Q: How does a nanobody grip a site that mixes exposed backbone, greasy side chains and positive charges? The target is an insect nuclear receptor domain-containing protein, possibly just one domain of it.

Target: MDIPCKVCGDRSSGKHYGIYSCDGCSGFFKRSIHRNRVYTCKAQGELKGRCPIDKTHRNQCRACRLTKCFQSAMNKDGEY

Starting nanobody: QVQLQESGGGLVQAGGSLRLSCAASERIFSSNDMGWFRQGPGKEREFAAAISWSGGDTYYADSVKGRFTISRDNDKNTVYLQMNSLKPDDTAVYYCAAGILYPGLGGHFIGVFAYWGQGTQVTVSS

Structure prediction before any mutation:
Amino acid sequence: MDIPCKVCGDRSSGKHYGIYSCDGCSGFFKRSIHRNRVYTCKAQGELKGRCPIDKTHRNQCRACRLTKCFQSAMNKDGEY
Amino acid sequence: QVQLQESGGGLVQAGGSLRLSCAASERIFSSNDMGWFRQGPGKEREFAAAISWSGGDTYYADSVKGRFTISRDNDKNTVYLQMNSLKPDDTAVYYCAAGILYPGLGGHFIGVFAYWGQGTQVTVSS
């Protein structure tokens, strides 16, 4: 039984940073927390801050992806 | 409706000082971390400084550390950027921003800023 990534719905590879997540989202979160980063949503209008985060769109907006990582309860102390 | 409004830009000689102000609506100011960004001629917008919602944490780009100081005045819903020892390379449009600072590992931060002002020009002549 496939457990979906809590962030994007792709197939999870297990628990990473405290939630079931795919390698893509866990790697993105790891890279985000190890350096100073500033992400800005470049969408306009009603999509600003609300970019879709699924398997096919997760790379379109790092700001919305990171926000969803934290909203899904990824935790910097949950792995490593 | 204007939610963030910068002021205090202008022309200044190298070595001089300016203080930028950013007035925010109560709703934005009371629930967001605040930051300053700048965009020089022909360059991408870059981070300059940020201050947490509580005011207890501040962050600076290496290029401005020691010269710029960010602060906030909760009674006036205003964030300030005190810029000292200005150099021609500091010439830029300075943008106020509001959003969320997430803590990273090792004292790092990740900033996600949703609200932006229209910018104020700072020009530093030699």

A: Backbone needs hydrogen-bond partners, greasy surfaces need cover, and charges need water or a counterpart. All structures and binding changes here are computed, with none measured at the bench. Numbering is sequential along each chain, and residues are the binder's unless marked as the target's.

Q: Gly104, in CDR3, grazes target Ile33 and Lys76. Does Gly104Leu make a better binder?

A: No, a far poorer one is predicted. No reliable pose emerges; perhaps the loop needs glycine's flexibility or small size.

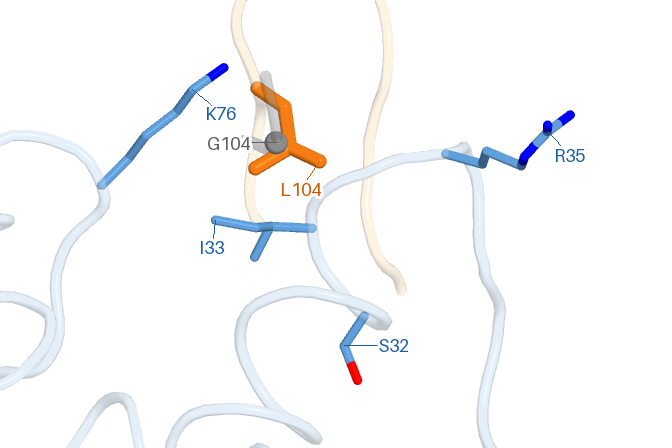
Gly104Leu, old residue gray and new orange, with target Ser32, Ile33, Arg35 and Lys76 in blue. Only one of the repeated predictions is pictured each time, with dashes for its possible hydrogen bonds; the description keeps to bonds found in a majority of the models.

Q: Is Gly104Tyr, at that same glycine, likely to reinforce the interaction?

A: No, it likely undermines it severely. The pose is again uncertain, suggesting that a ring fits no better than a branched chain.

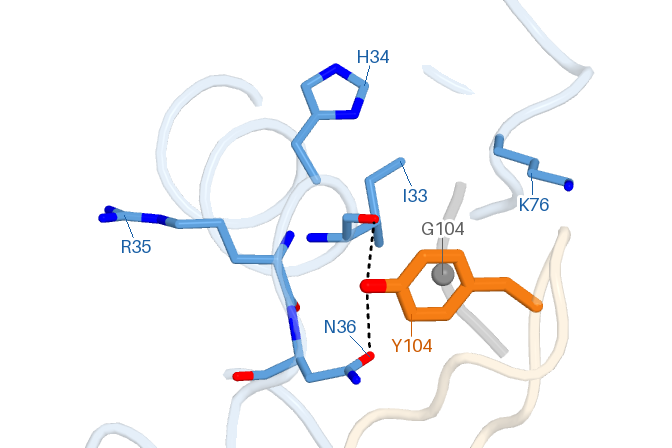
Gly104Tyr with target Ile33, His34 and Lys76.

Q: In CDR3, Gly107 has no steady contact, Phe109 hydrogen-bonds through its backbone to target Asn36 and Arg37, and Gly111 to target Arg37 and Tyr39. Any benefit from Gly107Asp, Phe109Tyr and Gly111Leu?

A: Yes, a predicted benefit, and this becomes the working design. Those bonds persist, Leu111 covers target Val38, and Phe113 gains a backbone bond to target Cys41. Longer strand pairing may help, though no swap can be singled out.

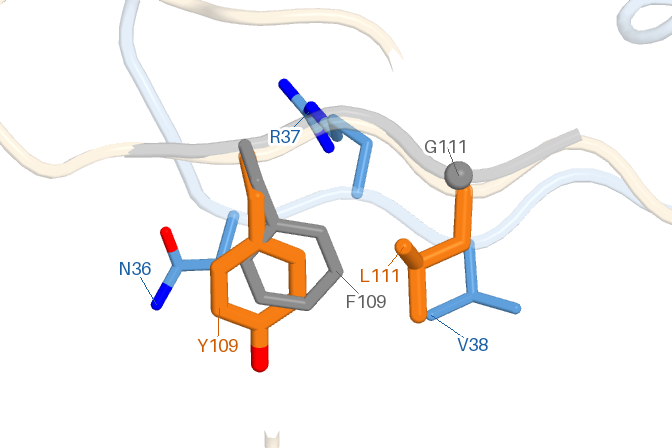
Phe109Tyr and Gly111Leu with target Asn36, Arg37 and Val38.

Q: His108 lies against target His34 and Arg35, hydrogen-bonding to target His34 and Asn36. Is the His108Arg variant better?

A: No, they are predicted to be on par, so histidine stays. Arginine keeps everything but the bond to target Asn36, which seems dispensable.

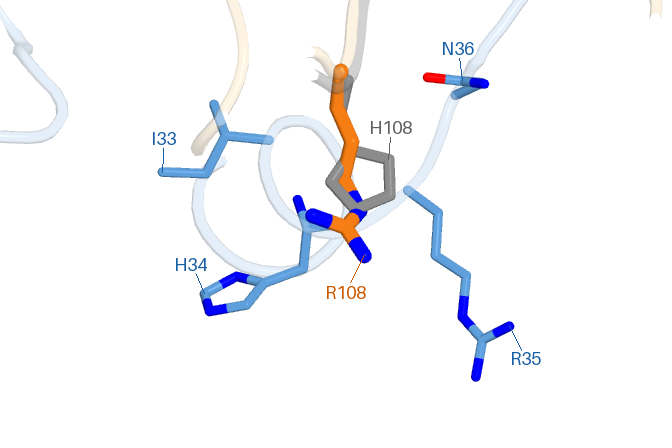
His108Arg with target His34, Arg35 and Asn36.

Q: Gly104 skims the surface, Tyr109 pairs with the target strand, and Ile110 nestles among target Ser32, Ile33, Arg37, Tyr39 and Leu66. Do Gly104Asn, Tyr109Lys and Ile110Val reinforce binding?

A: They likely weaken it greatly, leaving no trustworthy pose. Losing Gly104 is a plausible cause, but the other swaps may contribute.

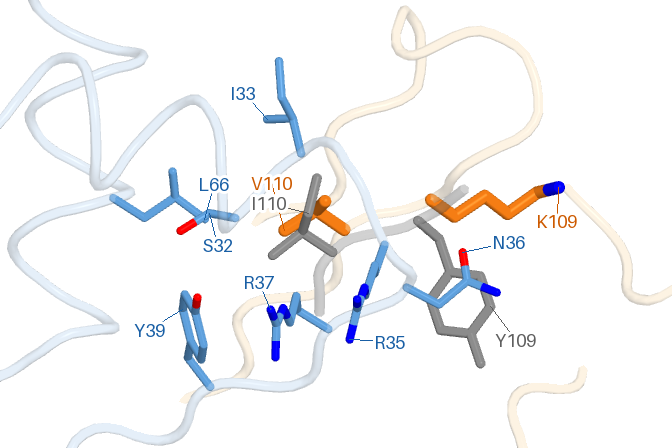
Ile110Val and Tyr109Lys with target Ile33, Asn36, Arg37 and Leu66.

Q: In CDR3, Tyr102 rests on target Phe70, and Leu105 on target Ile33, His34 and Lys76. Any gain from Tyr102Phe with Leu105Arg?

A: Yes, a gain is predicted, and both are kept. Phe102 also reaches target Thr67, while Arg105 forms a salt bridge with target Asp77. Either the packing or the charge pairing could be responsible.

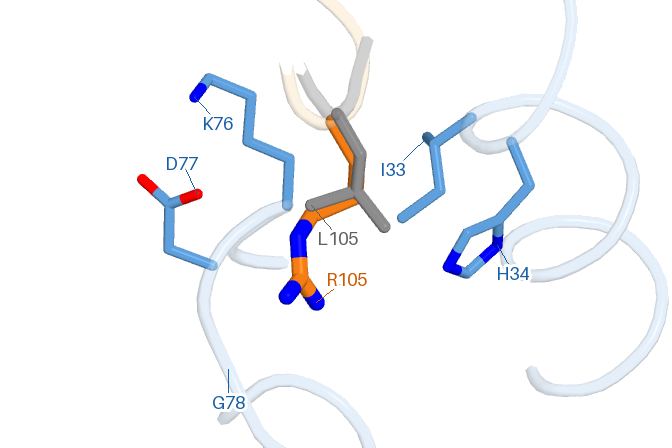
Leu105Arg with target Ile33, His34 and Asp77.

Q: Ile28 in CDR1 and Trp53 in CDR2 have no steady partners, while His108 still meets target His34, Arg35 and Asn36. Is a variant with Ile28Lys, Trp53Arg and His108Arg better?

A: Yes, it is the better predicted binder, and all three carry forward. Lys28 and Arg53 make no lasting contact, and Arg108 loses histidine's hydrogen bonds. Elsewhere, Arg105 and Tyr115 bond to the backbones of target Glu79 and Lys48, respectively, so the effect may be indirect.

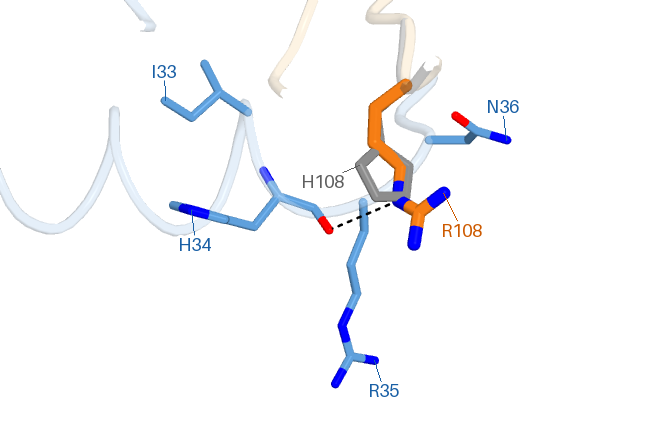
His108Arg with target Ile33, His34, Arg35 and Asn36.

Q: Ile110 sits in its pocket, Ala114 brushes target Cys41, Lys48 and Gly49, and Tyr115 bonds to target Lys48. Do Ile110Val, Ala114Leu and Tyr115Ile strengthen the interaction?

A: No, they likely undermine it. Leu114 meets target Gly49 and Ala63, but Val110 loses target Ser32 and Ile33, and Ile115 lacks tyrosine's hydrogen bond. Those losses may outweigh the added packing.

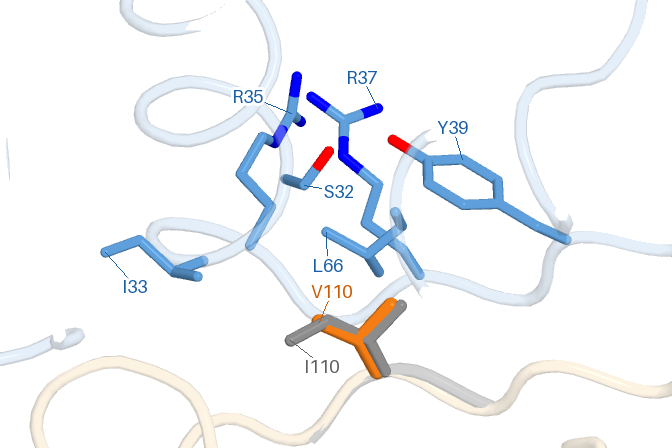
Ile110Val with target Ser32, Ile33, Tyr39 and Leu66.

Q: Phe102 touches target Thr67 and Phe70, and Pro103 touches target Lys76. Any benefit from Phe102Tyr with Pro103Glu?

A: Neither benefit nor harm is predicted, so the working design stands. Tyr102 keeps only target Phe70. Glu103 lies against target Lys76 without a salt bridge, so its charge may add little.

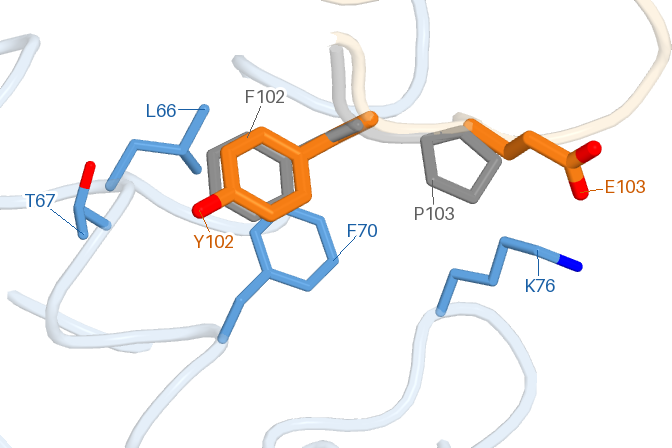
Phe102Tyr and Pro103Glu with target Thr67, Phe70 and Lys76.

Q: Does Pro103Val, replacing that proline beside target Lys76, give a better binder?

A: Yes, by prediction, and it is kept. Val103 and Leu101 take over target Phe70 from Phe102, Ile100 reaches target Gly49 and Thr67, and Arg105 loses its backbone bond to target Ile33. A greasy residue without proline's ring apparently lets the loop resettle.

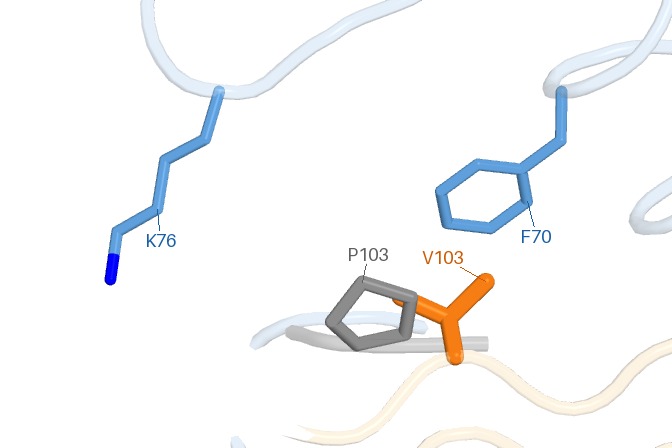
Pro103Val with target Phe70 and Lys76.

Q: Arg105 now lacks steady contacts, as do Asp33 and Met34 in CDR1. Are Asp33Asn, Met34Tyr and Arg105Leu likely to reinforce binding?

A: They likely leave it as is, and are not adopted. Leu105 touches target Ile33 and Lys76, while the CDR1 pair stays uninvolved. With its salt bridge already gone, arginine seems replaceable.

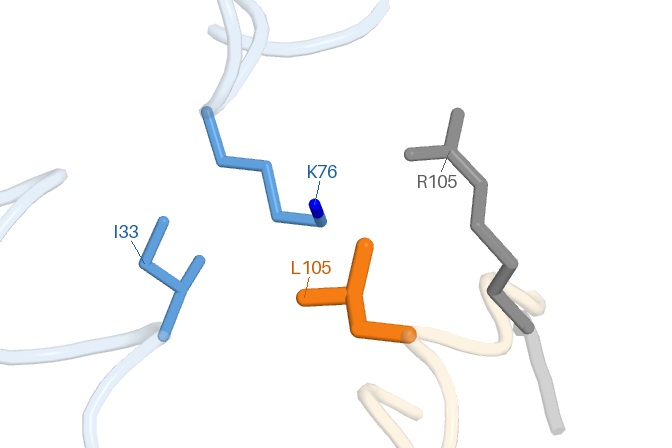
Arg105Leu, the old binder laid onto the new pose, with target Ile33 and Lys76.

Q: Tyr109 leans on target Asn36 and Val38, alongside its backbone bonds. Any advantage in Tyr109Trp?

A: None is predicted, nor any harm, and tyrosine stays. Tryptophan makes the same contacts, suggesting that the backbone matters more here than ring size.

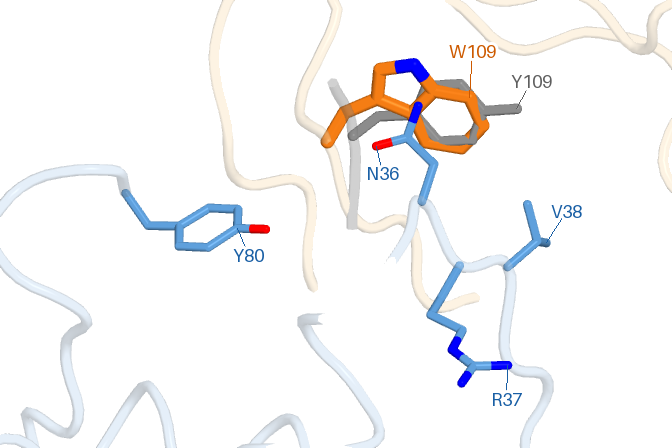
Tyr109Trp with target Asn36, Arg37, Val38 and Tyr80.

Q: Leu101 covers target Phe70. Is the Leu101Ile variant better?

A: No, it is predicted to be poorer. Ile101 loses that contact, and Ile100 and Val103 lose theirs, although Phe102 returns to target Phe70. Branching nearer the backbone may disturb the whole stretch.

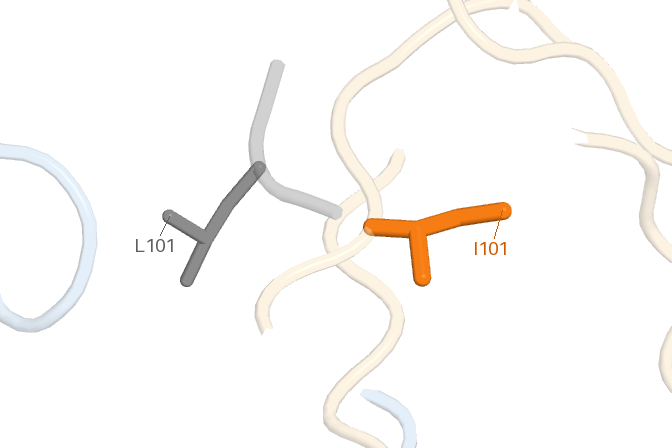
Leu101Ile, the old binder laid onto the new pose, with no target residue near enough to draw.

Q: Ile100 meets target Gly49 and Thr67, Val103 meets target Phe70, and Phe113 covers target Val38. Do Ile100Val, Val103Ala and Phe113Val reinforce the interaction?

A: No, they likely undermine it badly. Val100 loses its hold, Ala103 merely grazes target Tyr80, and Val113 keeps only the backbone bonds to target Tyr39 and Cys41. Trimming all three probably removes too much hydrophobic cover.

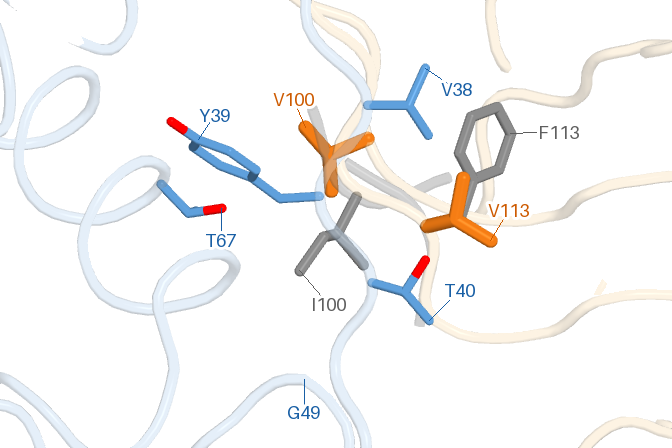
Phe113Val and Ile100Val with target Val38, Tyr39, Gly49 and Thr67.

Q: Gly104 has no steady contact in the working design. Any benefit from Gly104Lys?

A: None; it is a large predicted liability. Lysine finds no partner, Ile100 loses its packing, and Asp107 loses a backbone bond to target Asn36. This again points to glycine shaping the loop.

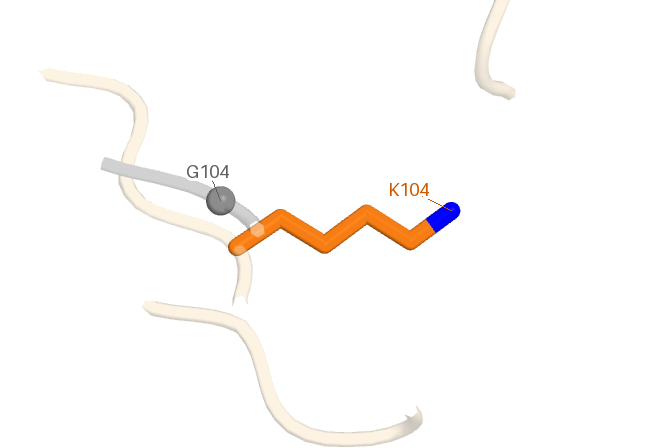
Gly104Lys, with no target residue near enough to draw.

Q: Do Asp33Asn and Met34Tyr alone, at those contact-free CDR1 positions, make a better binder?

A: No, predicted binding is on par, and neither is kept. The new residues also make no steady contact, which probably explains it.

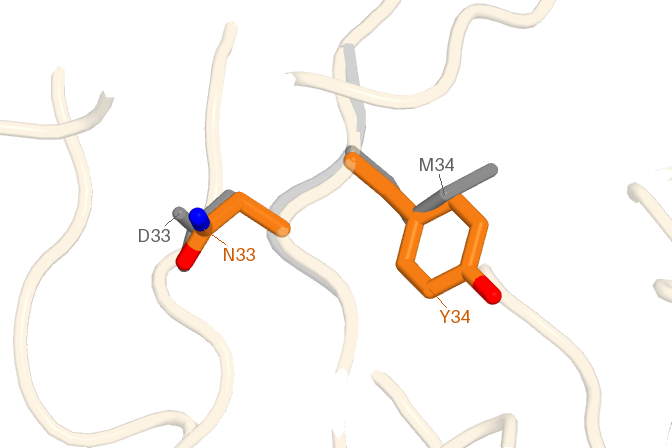
Asp33Asn and Met34Tyr, with no target residue close enough to show.

Q: Which design comes out best overall?

A: The one carrying Ile28Lys, Trp53Arg, Tyr102Phe, Pro103Val, Leu105Arg, Gly107Asp, His108Arg, Phe109Tyr and Gly111Leu. It is predicted to bind far better than the start, with a confidently modelled interface.

Its sequence: QVQLQESGGGLVQAGGSLRLSCAASERKFSSNDMGWFRQGPGKEREFAAAISRSGGDTYYADSVKGRFTISRDNDKNTVYLQMNSLKPDDTAVYYCAAGILFVGRGDRYILVFAYWGQGTQVTVSS

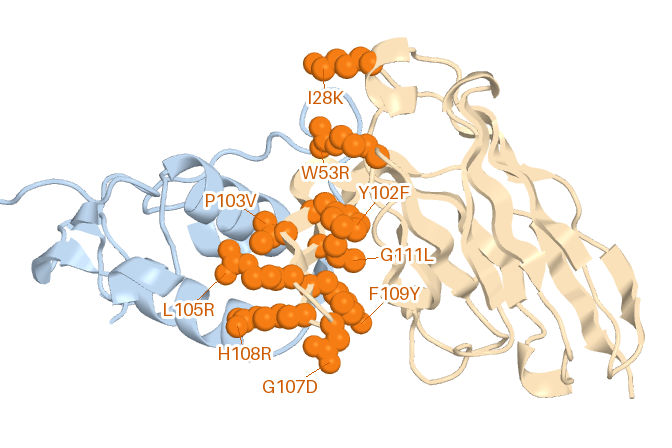
The whole final complex, target pale blue and binder pale orange, with changed side chains as orange spheres.

Q: So what does this target want from a binder?

A: The predictions favor a CDR3 that pairs with the target's strand, using the backbones of 109, 111 and 113 against target Arg37, Tyr39 and Cys41. An aromatic residue at 109, Leu111, Phe113 and framework Phe37 and Phe47 surround target Val38. Framework Trp116 covers target Thr40, and Tyr115 bonds to target Lys48.

On the helices, they favor well-fitted hydrophobic side chains: Ile110 against target Ile33 and Leu66, Ile100 against target Thr67, and Leu101 and Val103 on target Phe70. Positions 105 and 108 tolerate the alternatives tried. The predictions argue against isoleucine at 101, against shrinking several hydrophobic contacts together and, most consistently, against replacing Gly104, even though it hardly touches the target.